Side-chain changes in a minibinder against a phosphatidylglycerol/phosphatidylinositol transfer protein

The site on this Anaeramoeba flamelloides phosphatidylglycerol/phosphatidylinositol transfer protein posed a problem of fitting helices against strands and loops that mixed nonpolar side chains with charged groups and polar backbone. A 64-residue minibinder had to cover that surface without crowding it or burying unpaired polar atoms. All structures and binding effects described here were computed, and none was measured experimentally.

Target sequence, possibly a single domain: MLKLLIVLLLVSTIYCKSWELCSSSEKDILTVKTVSIVPEPIQKGKNVTITFDGTLSEAIKDPANIHLEVYMSGIKIFTKDMDMCTAQNDVPCPISAGEHKLSQSFEVPAFVPTGEFTGKIVATNYDKKEVICIKFDEKIQG

Starting binder sequence: GDFFFNDDEFLKYLEERAKKGKEEREKVIRVVTAFLTAAIEDNPKKNEKRIRAYSKYLKKLLAQ

This is the structural model for those sequences.
């Protein structure tokens, strides 16, 4: 029993990731295979790029939104809404159903604190259906 | 892009959070201290107005 528990704890630390799907994600338009966040740790005064590799069950059409919330010590410190269909994505709308690799960049201001941050990213289609929702735990340095 | 484009709105939000109890007030103190420190480290001249606002509120929090 004790040996198995120790192994499970070690495995958990090896496979720990900085993000997870929201509880609402079962019905999401995007089924993710991988999510990457570059750079890690996030650098203040620079951009961070998040890339989703996965499958869309239906097309993404204008106007589509990306909503970002960031928390420090349980306090919301930042929120931003962005147009999913703008030049910050490599693929213009409409984005057809099927397999895609979708990227979005966020500017991190130089005046923010360094340390551990948590947050949520929610993307919604033109009709307000959820495209994807992830929660994250990231470190900001600089 | 803008995180918070209005320091006054953020500080008002923090003030309302601090009223909820001792634990929330301690969280707000940590957040205000962190933003004040970051603004000084970034550029004290550029951030002069921001530094004054956060310092004033931090003093108020610590006096309670």
């Amino acid at each position: 029993m004790l040996k198995l528990l120790i192994v499970l704890l070690l495995v958990s630390t090896i496979y720990c990731k900085s993000w997870e799907l929201c509880s609402s994600s079962e019905k999401d338009i995007l089924t993710v295979k991988t999510v990457s966040i570059v750079p890690e740790p996030i650098q203040k005064g620079k951009n961070v790029t998040i890339t989703f590799d996965g499958t869309l069950s239906e097309a993404i059409k204008d106007p589509a939104n990306i909503h970002l919330e960031v928390y420090m010590s349980g306090i919301k410190i930042f929120t931003k809404d962005m147009d999913m269909c703008t030049a910050q994505n490599d693929v213009p709308c409409p984005i057809s159903a099927g397999e895609h690799k979708l990227s979005q960049s966020f500017e991190v201001p130089a005046f923010v604190p360094t340390g551990e941050f948590t947050g949520k990213i929610v993307a919604t289609n033109y009709d307000k259906k959820e495209v994807i929702c992830i929660k994250f735990d990231e470190k900001i340095q600089g | 892009g803008d995180f918070f484009f209005n320091d006054d709105e953020f500080l008002k939000y923090l003030e309302e959070r601090a009223k909820k109890g001792k634990e929330e007030r301690e969280k707000v103190i940590r957040v205000v201290t962190a933003f004040l420190t970051a603004a000084i480290e970034d550029n004290p001249k550029k951030n002069e107005k921001r530094i004054r606002a956060y310092s004033k509120y931090l003093k108020k929090l610590l006096a309670q």

The binder's N-terminal loop and three helices faced two main stretches of the target: Met72 to Thr79, mostly strand, and Glu107 to Pro113, mostly loop. Each design was made from, and compared with, the best design up to that point, called the reference. All mutations were in the binder.

Design 1. F10K/A38F changed Phe10 in helix 1, which packed against target Ile77, and Ala38 in helix 2, which touched target Pro113. Predicted binding was weaker. Lys10 held no steady contact. Phe38 reached target Phe111, Val112 and Pro113, but binder Asp42 lost its contacts with that loop. New contacts from binder Arg17 and Val31 apparently did not offset these losses, and either mutation could have been responsible.

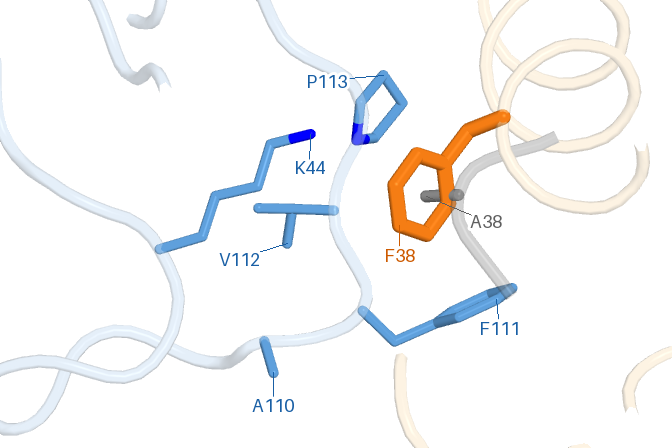
A38F beside target Phe111, Val112 and Pro113, with the old side chain gray, the new one orange and target residues blue. In every panel, a dashed line is a polar contact in that particular model; the text goes by what most predictions agree on, which may be fewer bonds.

Design 2. F3Y/F4W/A34V enlarged three side chains. In the N-terminal loop, Phe3 had touched target Phe78, Glu107 and Pro109, and Phe4 had touched Phe78; Ala34 in helix 2 had met Met72 and Pro113. The design underperformed in silico. Tyr3 disengaged, Trp4 spread over target Phe78, Lys80 and Phe106, and Val34 kept alanine's partners. These contacts did not single out a cause.

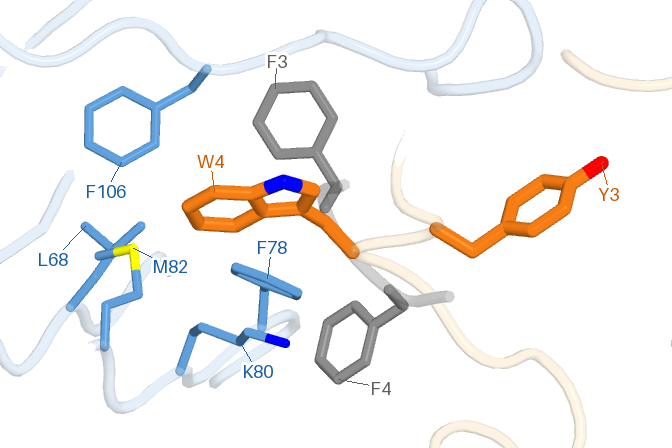
F4W and F3Y near target Phe78, Lys80 and Phe106, with the old binder laid onto the new pose.

Design 3. A39Y/D42G/R50M altered the surroundings of target Phe111, which Ala39 grazed and both Asp42 and helix 3's Arg50 packed against. Asp42 also touched Ala110. Predicted binding was essentially unchanged. Gly42 and Met50 made no steady contact, while binder Tyr39 and Phe35 now packed against Phe111. One way of covering the ring had probably substituted for another.

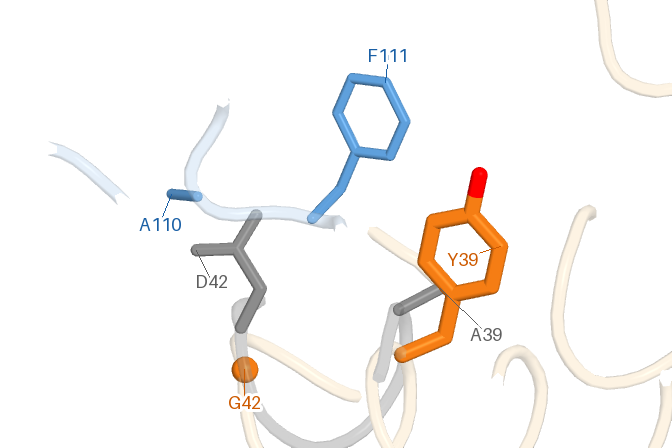
D42G and A39Y beside target Ala110 and Phe111.

Design 4. F4L/A39T replaced Phe4, which lay against target Phe78, and Ala39, at the edge of target Phe111. The mutations left predicted binding about the same. Leu4 only brushed Phe78, Thr79 and Lys80, Thr39 remained marginal, and binder Phe3 lost target Pro109. An aromatic ring at position 4 therefore seemed dispensable.

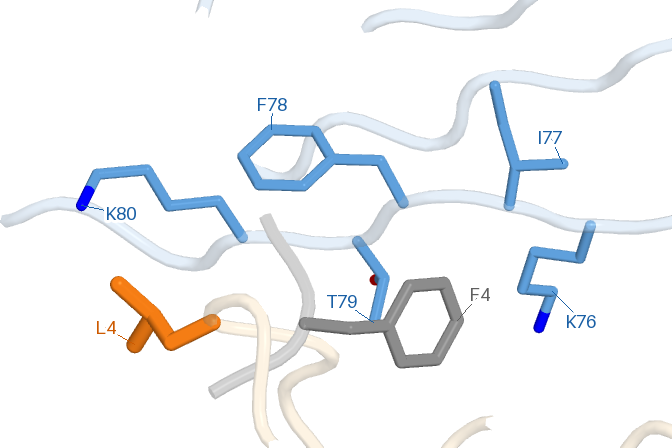
F4L near target Phe78, Thr79 and Lys80.

Design 5. F3V/R17Q/A39L removed the Phe3 ring from target Phe78, Glu107 and Pro109, neutralized helix 1's Arg17 beside target Ile75, and enlarged Ala39 near Phe111. Predicted binding was stronger, and this design became the reference. Val3 had no steady partner, Gln17 retained Ile75, and Leu39 packed against Phe111. Added nonpolar contact, or less positive charge near target Lys76, may have helped, but no mutation was isolated. The Phe3 contacts were evidently not essential.

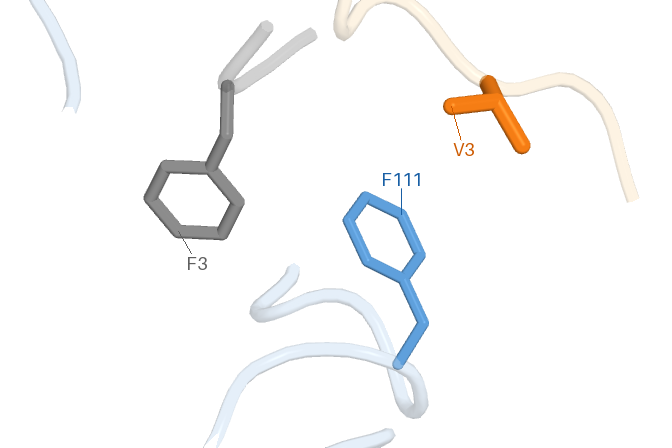
F3V and target Phe111, with the old binder laid onto the new pose.

Design 6. F5L/Q17M/V31E changed loop residue Phe5, which in the new reference touched target Phe78 and Phe111, along with Gln17 and helix 2's Val31, both against target Ile75. Predicted binding was greatly reduced, and no reliable complex was modelled. A carboxylate beside isoleucine would be costly to shield from water, making Glu31 a plausible cause, although losing the Phe5 ring could also have mattered.

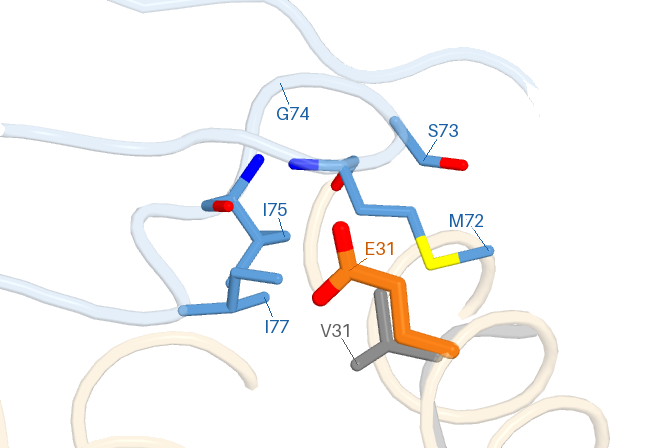
V31E near target Met72, Ile75 and Ile77, with the variant laid onto the earlier design's pose.

Design 7. K27F/V31K/F35I ran along helix 2, where Lys27 and Val31 contacted target Ile75 and Phe35 spanned Ile77 and Pro113. The design underperformed badly in silico, and its placement on the target was uncertain. Position 31 again carried a charge toward nonpolar side chains, and isoleucine offered less reach than phenylalanine at 35. Either might have disrupted packing, and a cost from Phe27 could not be excluded.

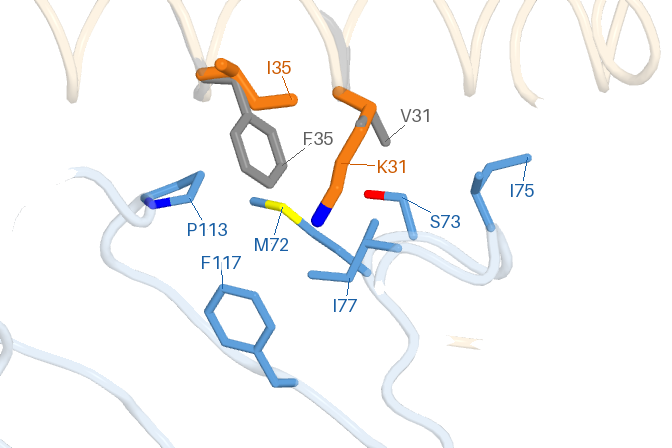
V31K and F35I near target Ile75, Ile77 and Pro113, with the variant laid onto the earlier design's pose.

Design 8. L14I/K27N/V31A changed three neighbors of target Ile75: Leu14 grazed it from helix 1, while Lys27 and Val31 packed against it. Predicted binding was much weaker, with no dependable binding geometry. No charge had been introduced, so the shorter side chains at 27 and 31 may simply have left Ile75 too poorly enclosed.

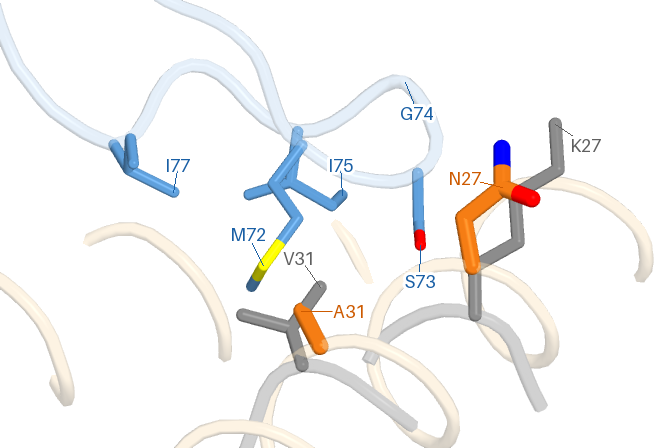
K27N and V31A near target Met72, Ile75 and Ile77.

Design 9. A38S/D42M added a hydroxyl to Ala38, against target Pro113, and replaced Asp42, against Ala110 and Phe111. Predicted binding showed little change. Ser38 kept Pro113 and hydrogen-bonded to target Lys44 and the backbone of Phe111 and Val112. Met42 preserved aspartate's contacts, and binder Phe35 replaced Leu39 against Phe111. The new hydrogen bonds perhaps only repaid the cost of displacing water.

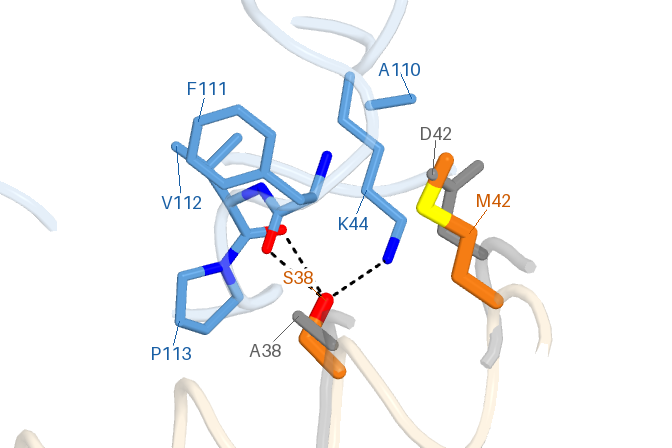
A38S and D42M among target Lys44, Ala110, Phe111, Val112 and Pro113.

Design 10. F10W/V31L/E41R enlarged Phe10 on target Ile77 and Val31 on Ile75, and reversed the charge of helix 2's Glu41, which skimmed target Lys44. Predicted binding was reduced. The binder shifted: Trp10 kept Ile77 and hydrogen-bonded to the Lys76 backbone, Leu31 touched Met72, Ile75 and Ile77, and Arg41 had no steady partner. Binder Asp2 gained a salt bridge to target Lys80, but Gln17 and Lys27 left Ile75, and Ala34 left Met72. The added bulk may have displaced the helices.

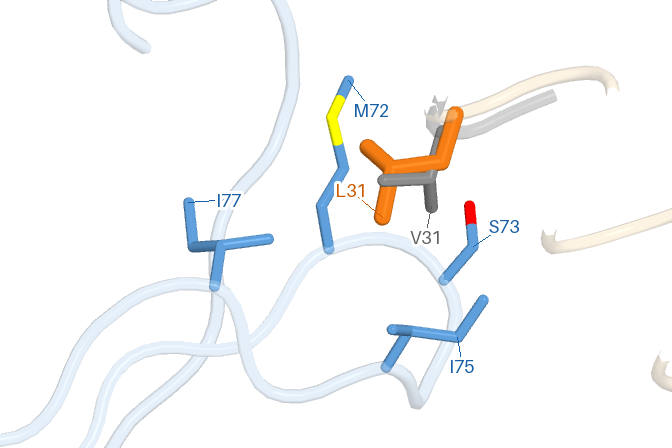
V31L beside target Met72, Ile75 and Ile77.

Design 11. F10I/E41S/D42R replaced Phe10 on target Ile77, Glu41 near Lys44, and Asp42 on Ala110 and Phe111. Predicted binding fell sharply. Ile10 scarcely reached Ile77, Ser41 was free of steady contacts, and Arg42 packed against Ala110 and hydrogen-bonded to its backbone. The binder moved, with Val28 replacing Val31 on target Ile75 and Ala34 losing Met72. A poorer fit at position 10 was one explanation; lost negative charge near Lys44 was another.

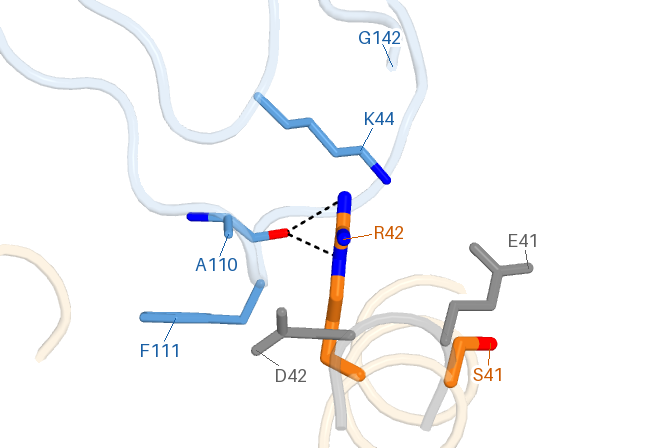
D42R and E41S near target Lys44, Ala110 and Phe111.

Design 12. F35L/E41V/R50K changed Phe35 between target Ile77 and Pro113, Glu41 near Lys44, and Arg50 on Phe111. Much weaker binding was predicted. Leu35 kept only Pro113, Val41 and Lys50 made no steady contact, and binder Phe5 lost Phe111, although Tyr13 gained a hydrogen bond to the target Lys76 backbone. Because design 3 had tolerated losing Arg50, the broken bridge to Ile77 seemed a likelier cause, possibly compounded by losing Glu41.

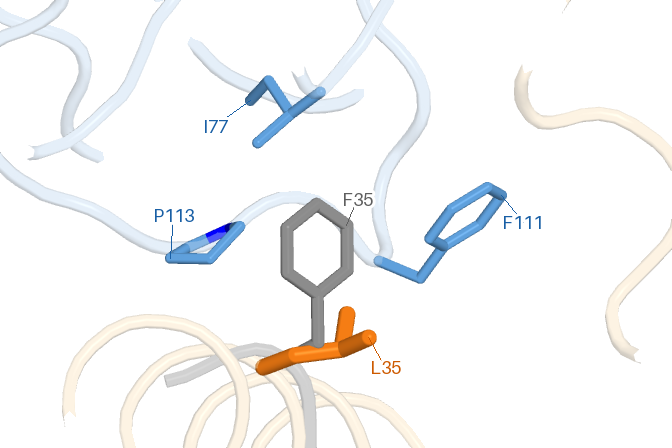
F35L among target Ile77, Phe111 and Pro113.

Design 13. Y13L/E48K replaced Tyr13 in helix 1, which rested on target Lys76, and Glu48 in helix 3, which had no steady target contact. The design outperformed the reference in silico and replaced it. Leu13 packed against Lys76 and Ile77, binder Gln17 gained packing and a backbone hydrogen bond with Lys76, and Val28 reached Ile75. The smaller leucine probably let helix 1 settle against the strand. Lys48 stayed off the interface, though an indirect effect remained possible.

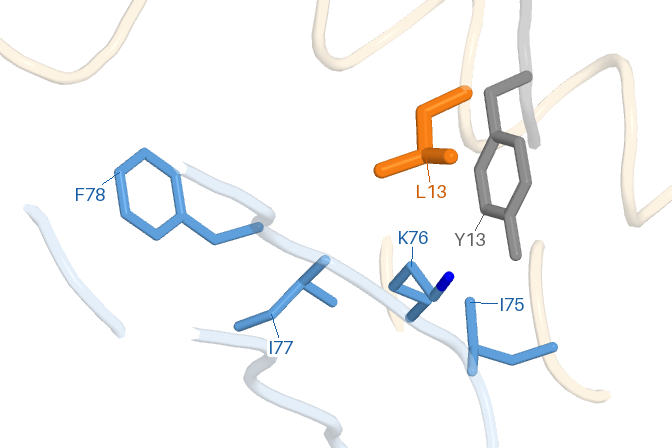
Y13L beside target Ile75, Lys76, Ile77 and Phe78.

Design 14. L13Q/Q17F changed Leu13, on target Lys76 and Ile77, and Gln17, which touched Ile75 and Lys76 and hydrogen-bonded to the latter's backbone. Predicted binding was far weaker. Gln13 took over that hydrogen bond but lacked leucine's packing, Phe17 touched only Ile75, and binder Asp42 lost target Phe111. The strand appeared to prefer the nonpolar residue at 13 and the polar one at 17.

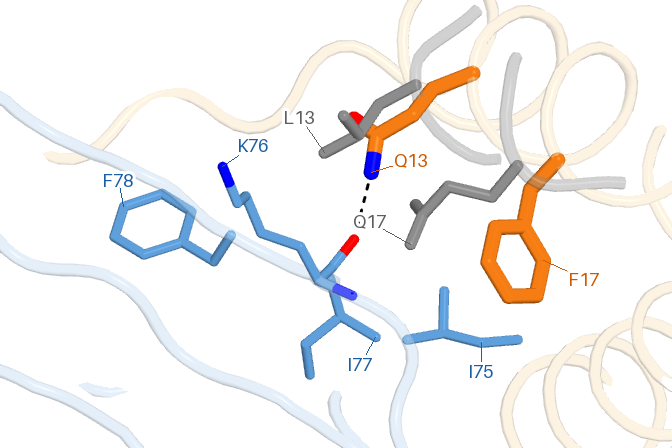
L13Q and Q17F along target Ile75, Lys76, Ile77 and Phe78.

Design 15. F35W/L39A enlarged Phe35, between target Ile77 and Pro113, and trimmed Leu39, on Phe111, back to alanine. Predicted binding improved, making this the reference. Trp35 contacted target Met72, Ile77, Phe111, Val112 and Pro113, while Ala39 only grazed Phe111. Binder Leu13 moved from Lys76 and Ile77 to Phe78. The broad indole probably joined the target's strand and loop into one packed surface, perhaps using room freed by Ala39.

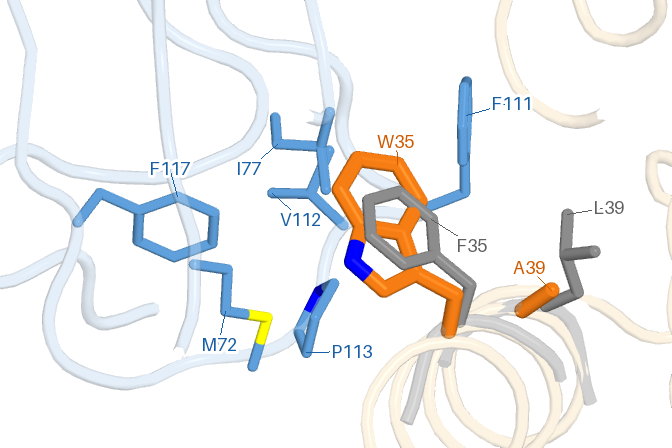
F35W and L39A among target Met72, Ile77, Phe111, Val112 and Pro113.

Design 16. F4G/K27R/Y54W changed Lys27 on target Ile75 and two marginal residues, Phe4 near Phe78 and helix 3's Tyr54 near Phe111. The design matched the reference in silico. Gly4 remained peripheral, Arg27 kept Ile75 and hydrogen-bonded to the Ser73 backbone, and Trp54 packed against Phe111. Binder Leu13 regained Lys76 and Ile77, but Gln17 lost its hold on Lys76, so gains and losses may have cancelled.

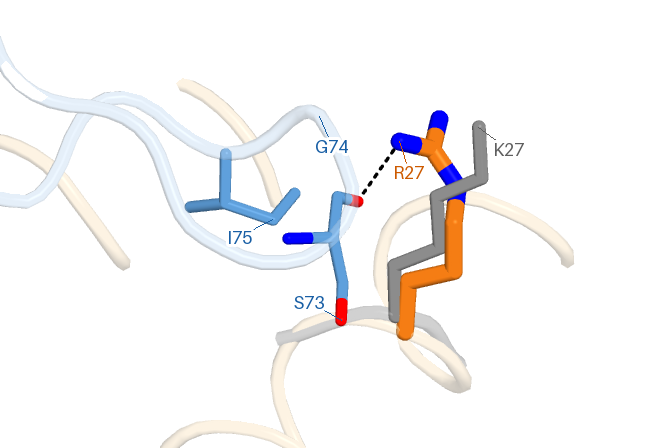
K27R beside target Ser73, Gly74 and Ile75.

Design 17. K27T/V31I replaced two helix 2 residues that packed against target Ile75. Predicted binding was largely unaffected. Thr27 still touched Ile75, and Ile31 extended to Met72 and Ile77 as well. Binder Leu13 regained Ile77, while Gln17 lost Lys76 and Val28 lost Ile75. Position 27 apparently needed no charge, and position 31 accepted a slightly larger beta-branched side chain.

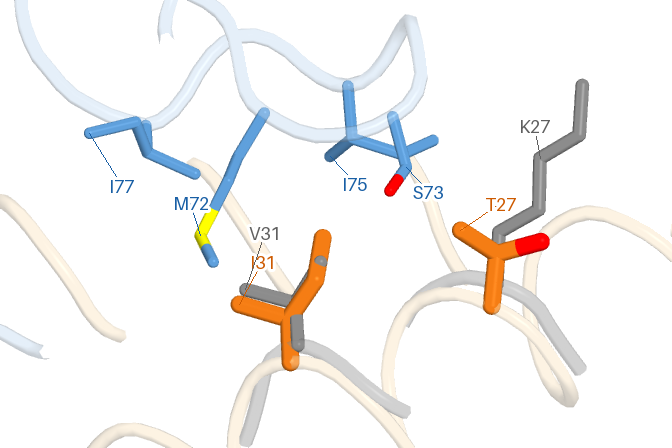
V31I and K27T near target Met72, Ser73, Ile75 and Ile77.

Design 18. F4G/V31I/A38P altered Phe4 near target Phe78, Val31 on Ile75 and Ala38 on Pro113. The result was weaker predicted binding. Gly4 and Ile31 made the contacts seen in designs 16 and 17, while Pro38 touched Val112 and Pro113 and binder Ala34 lost Pro113. Since the first two mutations had appeared in neutral designs, proline was the main suspect: lacking a backbone NH, it could have distorted helix 2.

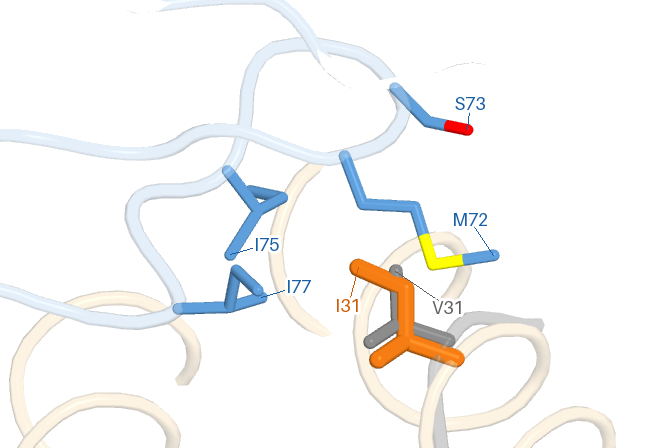
V31I beside target Met72, Ile75 and Ile77.

Design 19. F10K/L13R/D42A changed Phe10 on target Ile77, Leu13 on Phe78, and Asp42 on Ala110 and Phe111. Predicted binding was severely reduced, and no convincing complex emerged. Glycine and methionine had been tolerated at 42, so the likelier cause was placing two positive charges against nonpolar strand residues, close to target Lys76.

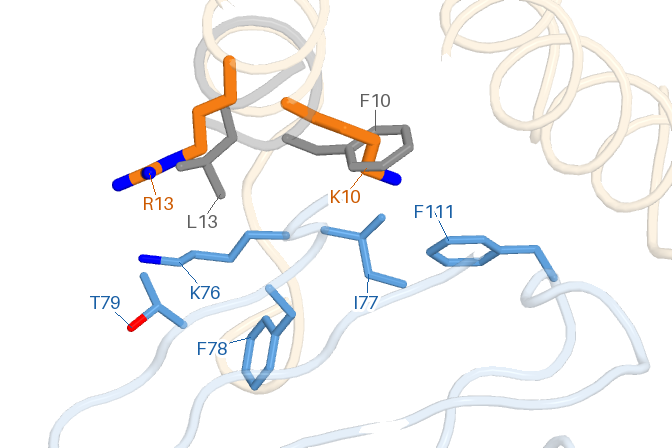
L13R and F10K near target Lys76, Ile77 and Phe78.

The best design overall was design 15, which differed from the start by F3V/Y13L/R17Q/F35W/E48K. Its interface was modelled with confidence, and its predicted binding was much stronger than that of the starting binder.

Final binder sequence: GDVFFNDDEFLKLLEEQAKKGKEEREKVIRVVTAWLTAAIEDNPKKNKKRIRAYSKYLKKLLAQ

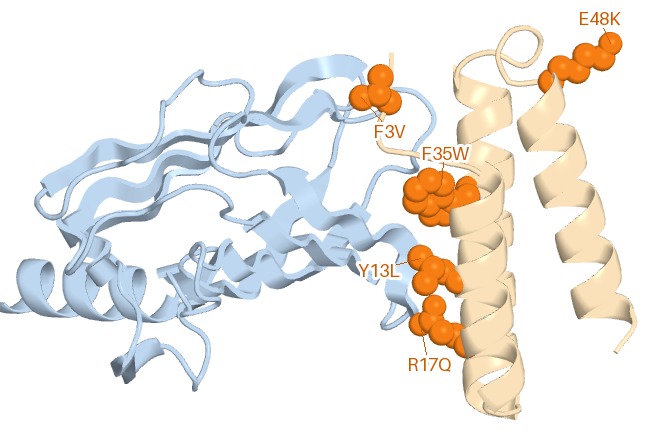
The whole final complex, with the target pale blue, the binder pale orange and side chains that differ from the start as orange spheres.

The predictions favored continuous nonpolar packing from target Met72, Ile75, Ile77 and Phe78 across to Phe111 and Pro113, although combined mutations left individual contributions uncertain. On the binder, they favored tryptophan at 35 to span strand and loop, valine or isoleucine at 31 against Ile75, phenylalanine at 10 against Ile77, and leucine at 13 along the strand. Phe5 linked target Phe78 and Phe111, and Gln17 supplied a polar partner for the Lys76 backbone. Small residues suited the approach to Pro113: alanine at 34, and alanine or serine at 38. Positions 3, 4, 27, 39, 42 and 50 were more permissive.

The predictions disfavored designs with charge at 10, 13 or 31, alanine at 31, a smaller aliphatic residue at 35, or phenylalanine or proline at 38. Every design that replaced Phe10 or Glu41 underperformed in silico, though always alongside other mutations. Extra hydrogen bonds or peripheral contacts were not enough to improve predicted binding, and were best sought with the nonpolar core left intact.